# A nanobody against a Phycisphaerae Nudix hydrolase domain

An arginine stands out at this binding site, reaching from a strand of the target to meet the nanobody's CDR3 with both a salt bridge and a hydrogen bond. The target is a Nudix hydrolase domain-containing protein from unclassified Phycisphaerae, and the sequence used may be just one domain of it. All structures and binding outcomes here are computed rather than measured.

Target: MQTPVREGVVIVVVRDSRFLVIRRAAGILAGGAWCFVGGAIESGESQPAAAAREFHEEIGGRIRPIRKVWESCPSPTLKLHWWLAELNGEALRANPAEVAEFRWCTADEIERLEGLLPGNREFLTLLAQGELTL

Starting nanobody: QVQLQESGGGLVQAGGSLRLSCAASGSISSLETIDWDRQAPGKQRELVATILRDGATYYADSVKGRFTISRDNAKNTVYLQMNSLKPEDTAVYYCNALELDKHATYGLYWGQGTQVTVSS

The predicted pose of the binder on its target:
């Protein structure tokens, strides 16, 4: 079967053993849910370029993408590329149309968040099991 | 949030036909993909047919030429017409859908499945 695969990036920013997570704005898909920052890859765009662009659009800061740490396939037609990145800018500013708030959380704190998106929970489980390395 | 409910399964003789329906609780016109999967006892779930938002369709080699996926946006329903059925088509058939936005946030929706049994 030769269906087209849609592709996106998920950005894993780590600082002082904490991850940056966002609560999604109310007016978008899965509004109010918690997740890592992510975005669709645009035509002709590399994965690290998509990560940097999407992070800046949603949270206002700049990141340096380091490496891909995981690929998830939530469906046969969707692939997500998970990128480790470090924060490289000064200030973060949530785009209120897309992000209601952001928070620096340990993995345990994220697992206890109400409304965490399922793929994000899977990432943390694999990380805790040693199946993924940051 | 979209809820999906399959119907139309049953027992049919080899060589026969069935039409499965997947009724959605909301609009299906914006869903990125709508799929039919199947799972036979002791086997892994396999993708059978896909219809994209733009109407393009795709089929597994094992069903190509025998199965047709289609949709009726006015009725919020997706169909799987299954012709020339074989005992190997015996499985639970699941309707599922992907909703996808520009932020790569997604929704996955699954029906509960409908049993298709093809006797020899």
């Amino acid at each position: 079967m030769q269906t087209p695969v849609r592709e996106g990036v998920v950005i894993v920013v780590v600082r002082d053993s904490r991850f940056l997570v966002i609560r999604r704005a109310a007016g978008i898909l899965a509004g109010g849910a918690w997740c890592f920052v992510g975005g669709a890859i645009e035509s002709g765009e590399s994965q690290p370029a998509a990560a940097a662009r999407e992070f800046h659009e949603e949270i206002g800061g700049r990141i340096r993408p380091i490496r891909k740490v995981w690929e998830s396939c939530p469906s046969p037609t969707l692939k997500l590329h998970w990128w480790l990145a470090e924060l490289n800018g000064e200030a973060l500013r949530a785009n209120p149309a897309e992000v209601a708030e952001f928070r620096w959380c340990t993995a345990d704190e994220i697992e206890r968040l109400e409304g965490l998106l399922p793929g994000n929970r899977e990432f943390l489980t694999l990380l805790a099991q040693g199946e993924l390395t940051l | 949030q979209v809820q999906l409910q399959e119907s139309g399964g049953g027992l049919v003789q080899a060589g026969g036909s069935l039409r499965l329906s997947c009724a959605a609780s909301g609009s299906i016109s914006s869903l990125e993909t709508i799929d039919w999967d199947r799972q036979a006892p002791g086997k892994q779930r396999e993708l059978v047919a896909t219809i994209l938002r733009d109407g393009a369709t795709y089929y597994a080699d094992s069903v190509k030429g025998r199965f047709t996926i289609s949709r009726d946006n006015a009725k919020n329903t997706v169909y799987l017409q299954m012709n020339s059925l074989k005992p190997e088509d015996t499985a639970v058939y699941y309707c599922n859908a992907l909703e996808l936005d520009k932020h790569a946030t997604y929704g996955l929706y699954w029906g509960q499945g409908t049993q298709v049994t093809v006797s020899s």

Numbering is sequential along each chain, with no antibody scheme applied. The arginine is target R24. In the starting design, CDR3 lies against it and against target L29, G39, P74, L78 and L80. CDR1 meets target R6 and T77, while CDR2 covers the target's N-terminus. Every substitution is in the nanobody, and each trial is compared with the parent sequence, the best design up to that point.

## Trial 1: D101S

D101S is predicted to weaken binding. In the parent sequence, this CDR3 aspartate forms the salt bridge with target R24 and rests against target L29. The serine variant cannot be placed reliably on the target. Serine is shorter and uncharged, so the missing charge pair is the likely cause, and the aspartate stays.

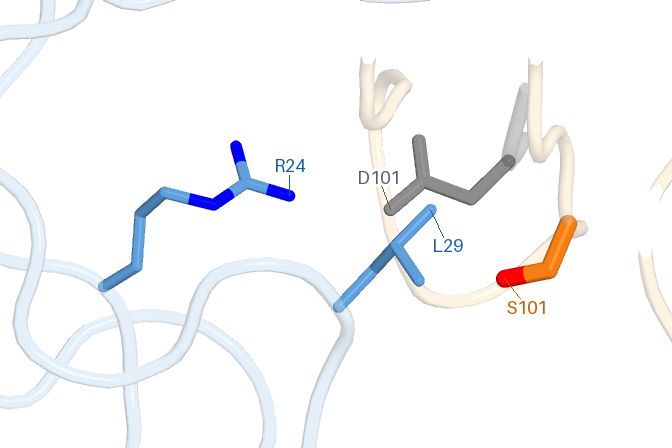
D101S beside target R24 and L29, with the old side chain in gray, the new one in orange and target residues in blue. Dashes in these pictures mark polar contacts in a single prediction; some don't hold up in repeat predictions, and the text doesn't count them.

## Trial 2: I34T and A104F

With I34T and A104F, predicted affinity increases. Position 34, in CDR1, has no consistent target contact either way. In CDR3, A104 contacts only target G39, whereas phenylalanine also reaches R6, E7, G8, A40, L78 and L80. Nanobody K102 loses its backbone hydrogen bond to target A40.

Glycines and alanine leave room for a ring, and leucines offer it a nonpolar surface. Filling this pocket plausibly explains the gain, though the two substitutions are not tested separately. Both enter the parent sequence.

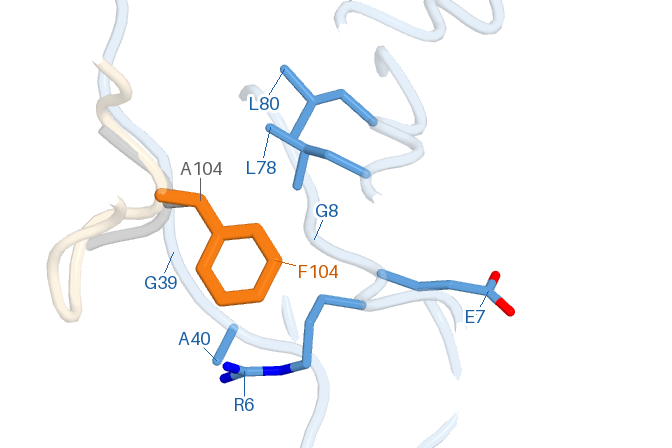
A104F among target R6, E7, G8, G39, A40, L78 and L80.

## Trial 3: Y109W

The Y109W variant is a poorer predicted binder. Y109, at the end of CDR3, only grazes target L29, and tryptophan makes no lasting contact with the target. So small a change in contacts does not readily explain the result. Tyrosine is retained.

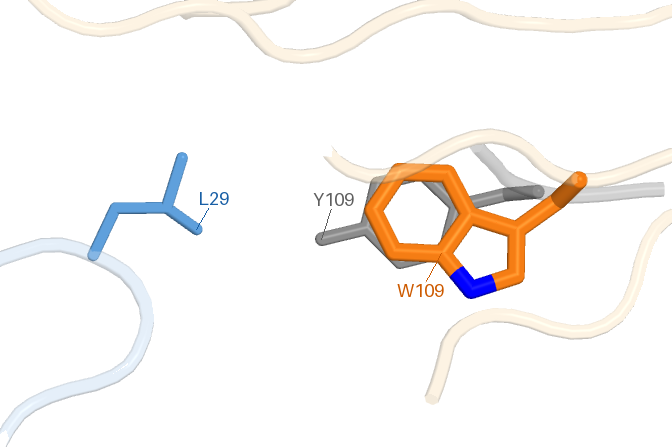
Y109W near target L29.

## Trial 4: F104L and Y106R

Together, F104L and Y106R are predicted to weaken binding severely. F104 fills the pocket around target G8 and G39, and Y106 lies against target P74, L78 and L80. No dependable complex is modelled for the variant. It loses two CDR3 rings and brings a positive charge to a position facing nonpolar residues, but the share of each substitution is unknown. Neither is kept.

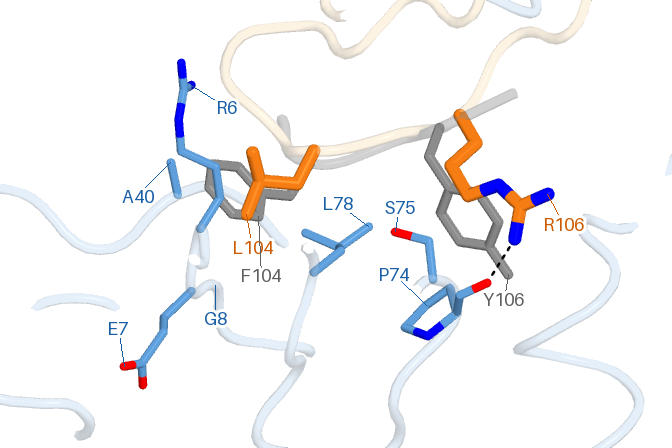
F104L and Y106R with target R6, E7, G8, A40, P74, S75 and L78.

## Trial 5: F104Y and T105I

Predicted affinity decreases with F104Y and T105I. Tyrosine at 104 keeps the same target neighbors as phenylalanine. Isoleucine at 105 still touches target R24, but gives up threonine's hydrogen bond to it and trades target L29 for C35 and L117. Nanobody H103 gains a hydrogen bond to target E54.

The cost may come from removing a hydroxyl beside the arginine, from adding one in the pocket, or from both. The parent sequence is unchanged.

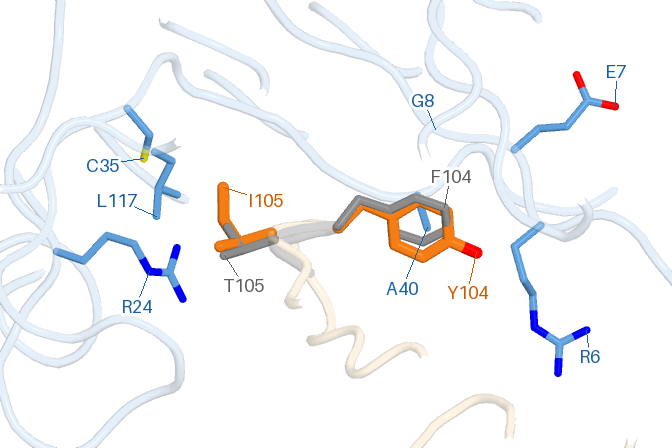
F104Y and T105I with target R6, E7, G8, R24, C35, A40 and L117.

## Trial 6: R53S and H103S

The pair R53S and H103S is predicted to be harmless, leaving binding about the same. Position 53, in CDR2, makes no regular target contact before or after. In CDR3, H103 hydrogen-bonds to target E58 and E98, while serine bonds to target R24 instead. Both keep a backbone hydrogen bond with target G39. One set of polar partners seems to make up for the other, and the pair is not adopted.

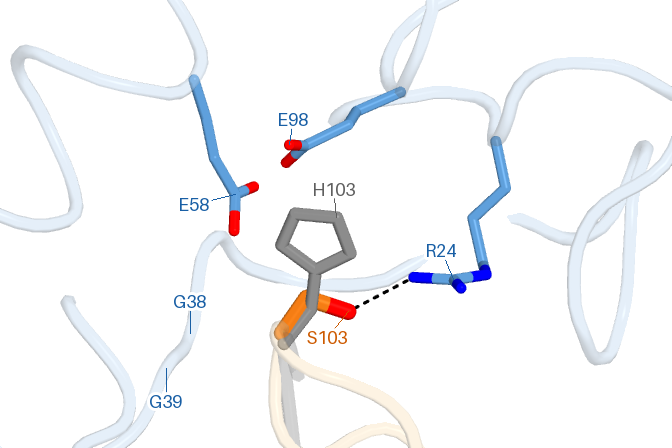
H103S among target R24, G38, G39, E58 and E98.

## Trial 7: T33A and H103S

The nanobody carrying T33A and H103S is predicted to bind more tightly. In CDR1, alanine touches target T77 just as threonine does, and framework L47 gains contact with target P76. S103 again exchanges the two target glutamates for R24.

Since H103S brings no gain alongside R53S, T33A is the likelier contributor, perhaps because a smaller side chain lets that target loop settle closer. It is not tested alone, however. Both substitutions are carried forward.

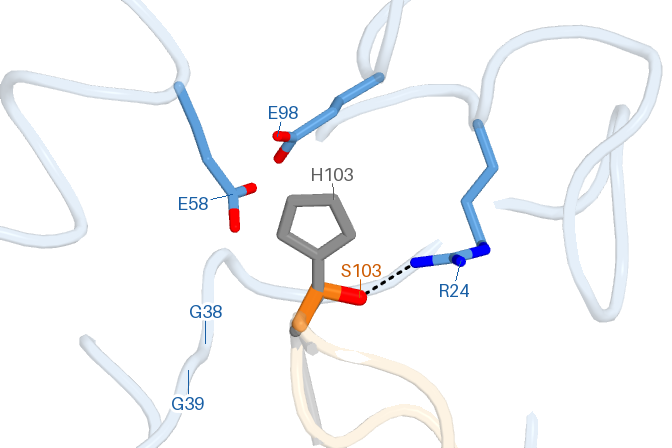
H103S with target R24, G38, G39, E58 and E98.

## Trial 8: T105K

T105K is predicted to be harmful. Threonine hydrogen-bonds to target R24 and touches L29. Lysine reaches target C35 and bonds to the backbone of F36, but it sets a positive charge next to R24. Nearby, nanobody S103 switches its hydrogen bond from target R24 to E98, and F104 loses target L80.

Charge repulsion probably contributes. Both the isoleucine and lysine variants also lack threonine's bond to R24, which suggests that this bond matters. T105 stays.

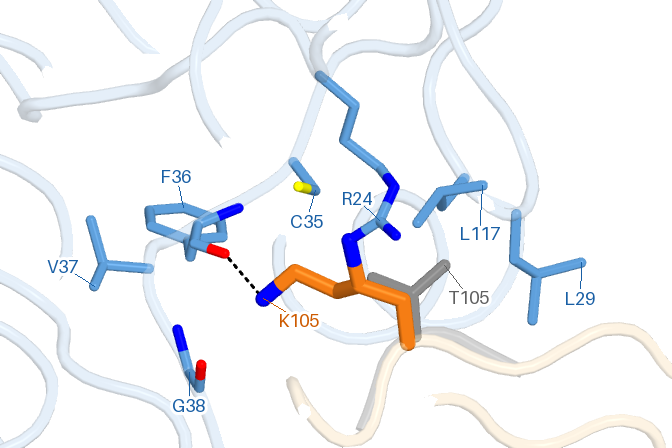
T105K with target R24, L29, C35, F36, V37, G38 and L117.

## Trial 9: A33M and Y106F

Combining A33M with Y106F gives a far poorer predicted binder. In the parent sequence, A33 touches target T77, and Y106 covers target P74, L78 and L80. The variant's position on the target is uncertain.

Methionine may crowd T77. Phenylalanine keeps the ring at 106 but lacks the hydroxyl, and in the starting design Y106 hydrogen-bonds to the backbone of target G119. Either change could be responsible, and both are dropped.

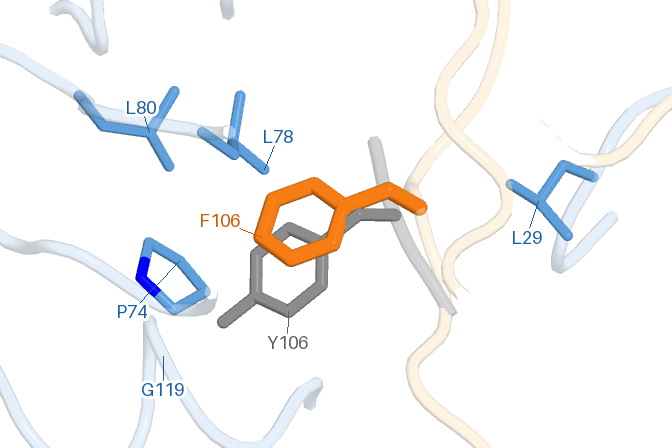
Y106F laid onto the earlier design's pose, with target L29, P74, L78, L80 and G119.

## Trial 10: L100V and L108V

Predicted affinity decreases sharply with L100V and L108V, both in CDR3. L100 lies against target R6 and L78, whereas valine loses both and merely brushes target L29. V108 keeps the contact with target P74 and adds S75. Nanobody T50 also comes away from target T3.

The contacts point mainly to position 100, where valine may be too short, although the pair cannot be separated. Both leucines remain.

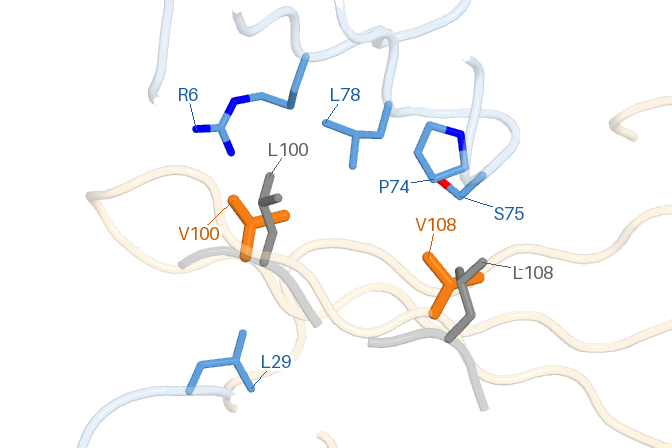
L100V and L108V with target R6, L29, P74, S75 and L78.

## Trial 11: Y59L and L98I

With Y59L and L98I, the nanobody is predicted to bind more weakly. Position 59, in CDR2, only skims target M1 with either side chain. Position 98, in CDR3, rests on target L78 as leucine or isoleucine. These unchanged contacts do not account for the loss, and neither substitution goes forward.

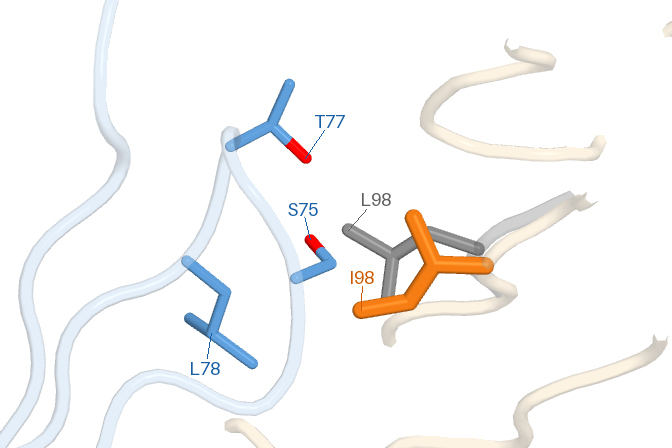
L98I beside target S75, T77 and L78.

## Trial 12: S30R and S103H

S30R with S103H leaves predicted affinity essentially level. Nanobody position 30, in CDR1, does not consistently reach the target as either residue. Histidine at 103 gives up target R24 and regains E58 and E98, while the backbone bond with G39 persists. As in trial 6, the two polar side chains look interchangeable here. The parent sequence keeps both serines.

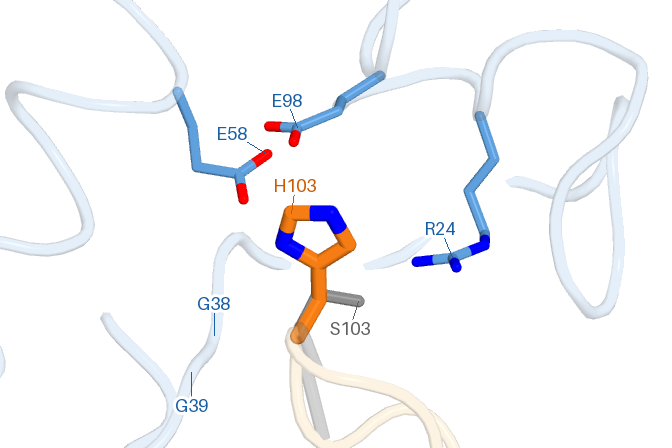
S103H among target R24, G38, G39, E58 and E98.

## Trial 13: G107L

G107L is predicted to strengthen binding. Glycine at this CDR3 position has only a marginal contact with target L29. Leucine settles against that residue, while nanobody T105 loses its own contact with it. The gain belongs to this single substitution, and probably comes from one leucine shielding the other from water. G107L joins the parent sequence.

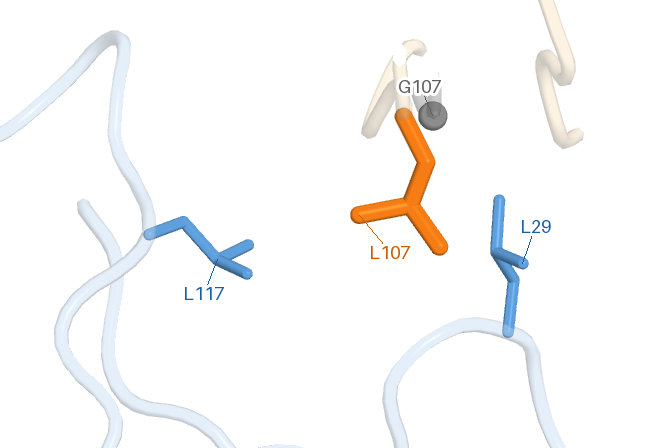
G107L next to target L29 and L117.

## Trial 14: F104A and Y106M

The variant with F104A and Y106M is predicted to bind much more weakly, and no convincing complex emerges. Alanine is too small to fill the pocket that F104 occupies, and methionine replaces the flat ring against target P74, L78 and L80 with a flexible chain. The starting design docks with A104, which casts suspicion on Y106M, though other positions have changed since then. Both are discarded.

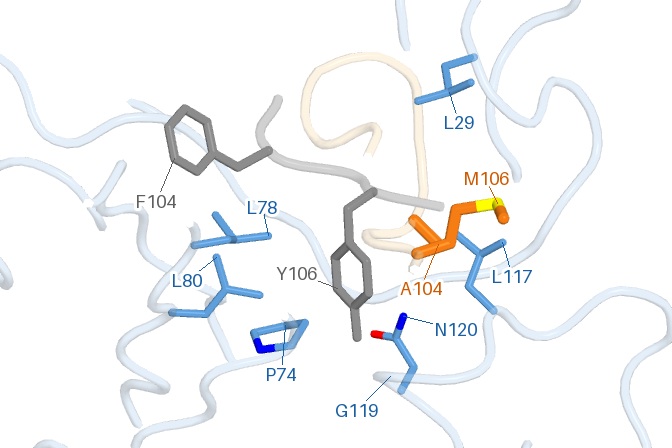
F104A and Y106M laid onto the earlier design's pose, with target L29, P74, L78, L80, L117, G119 and N120.

## Trial 15: Y58N and F104N

Y58N together with F104N is predicted to be very harmful. Y58, in CDR2, lies over target T3 and P4, and F104 reaches the pocket beside target L78 and L80. The variant has no well-defined placement. A small polar amide seems a poor stand-in for a ring at either patch, but the trial cannot say which loss counts more. The parent sequence stands.

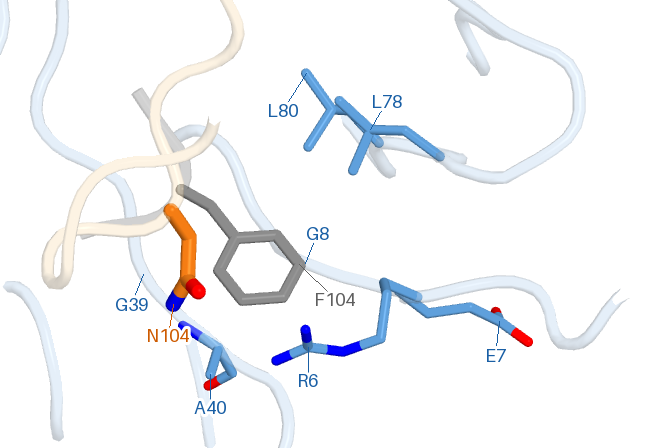
F104N laid onto the earlier design's pose, with target R6, E7, G8, G39, A40, L78 and L80.

## Trial 16: Y106L

On its own, Y106L is predicted to weaken binding greatly. Tyrosine spans target P74, L78 and L80, while the leucine variant cannot be docked with any certainty. Nonpolar character alone is apparently not enough. The arginine, phenylalanine and methionine variants also fare badly in prediction, each with a second substitution, so the site may need both tyrosine's ring and its hydroxyl. Y106 is kept.

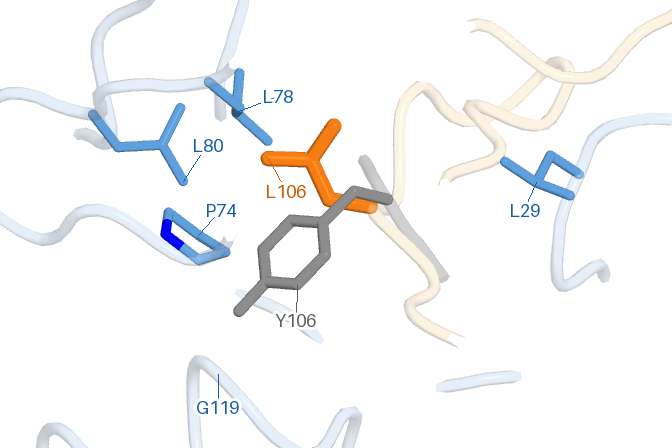
Y106L laid onto the earlier design's pose, with target L29, P74, L78, L80 and G119.

## Trial 17: D35S and L98G

With D35S and L98G, predicted affinity decreases steeply, and the nanobody docks differently. In CDR1, D35 lightly contacts target P76, while serine ends up skimming target A30 and G31. L98 rests on target L78, whereas glycine only grazes L29. Removing the leucine side chain may take away a support for CDR3, but D35S could also cause the shift. Neither is adopted.

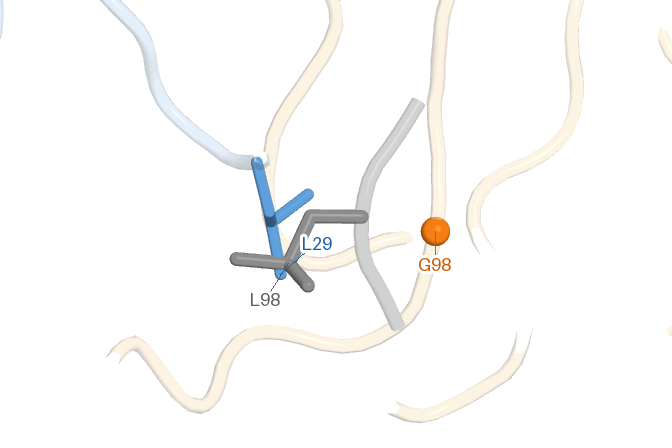
L98G near target L29, with the old binder laid onto the new pose.

## Trial 18: F104M

F104M is predicted to be harmless, with binding about equal to that of the parent sequence. Methionine keeps target R6, E7, G8, G39 and A40 but no longer reaches L78 or L80. Nanobody K102 regains its backbone hydrogen bond with target A40, which may offset that loss. The pocket thus seems to accept a long nonpolar side chain in place of a ring. With no gain, phenylalanine stays.

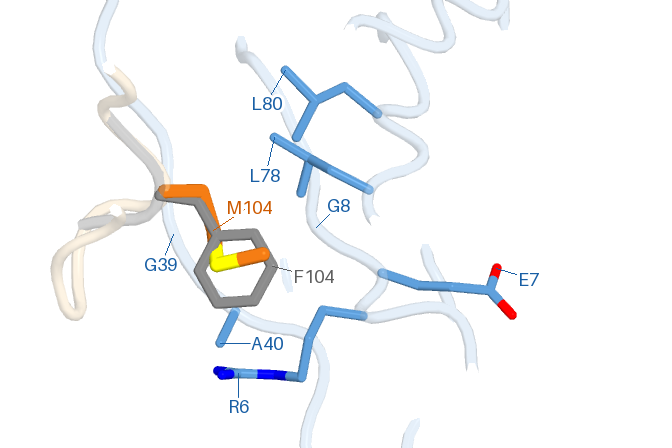
F104M among target R6, E7, G8, G39, A40, L78 and L80.

## The final design

The best design is the one from trial 13, which carries T33A, I34T, H103S, A104F and G107L. It is a far better predicted binder than the starting nanobody, and its interface is modelled with confidence.

Final nanobody: QVQLQESGGGLVQAGGSLRLSCAASGSISSLEATDWDRQAPGKQRELVATILRDGATYYADSVKGRFTISRDNAKNTVYLQMNSLKPEDTAVYYCNALELDKSFTYLLYWGQGTQVTVSS

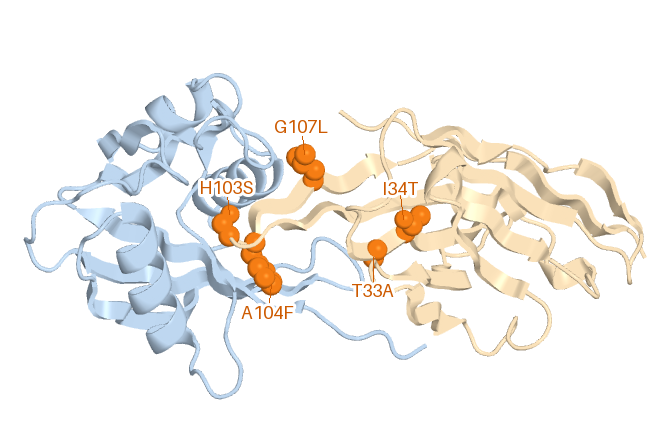
The whole final complex, with the target in pale blue, the nanobody in pale orange and the side chains that differ from the start as orange spheres.

## What this target wants from a binder

The predictions place most of the weight on CDR3. Around target R24, they favor a negative charge at nanobody position 101 and a small hydroxyl-bearing side chain at 105, as aspartate and threonine provide. Position 103 accepts serine or histidine, each keeping the backbone bond to target G39.

On the nonpolar surfaces, they favor tyrosine at 106 against target P74, L78 and L80, phenylalanine or methionine at 104 in the pocket by target G8 and G39, and leucine at 107 against target L29. Y109 is also preferred to tryptophan. Paired substitutions give less direct support for leucines at 98, 100 and 108, a small residue at 33 beside target T77, and Y58 over the target's N-terminus.

The predictions argue against removing the charge at 101, placing another positive charge beside target R24, replacing Y106, or shrinking the side chains that cover target L78.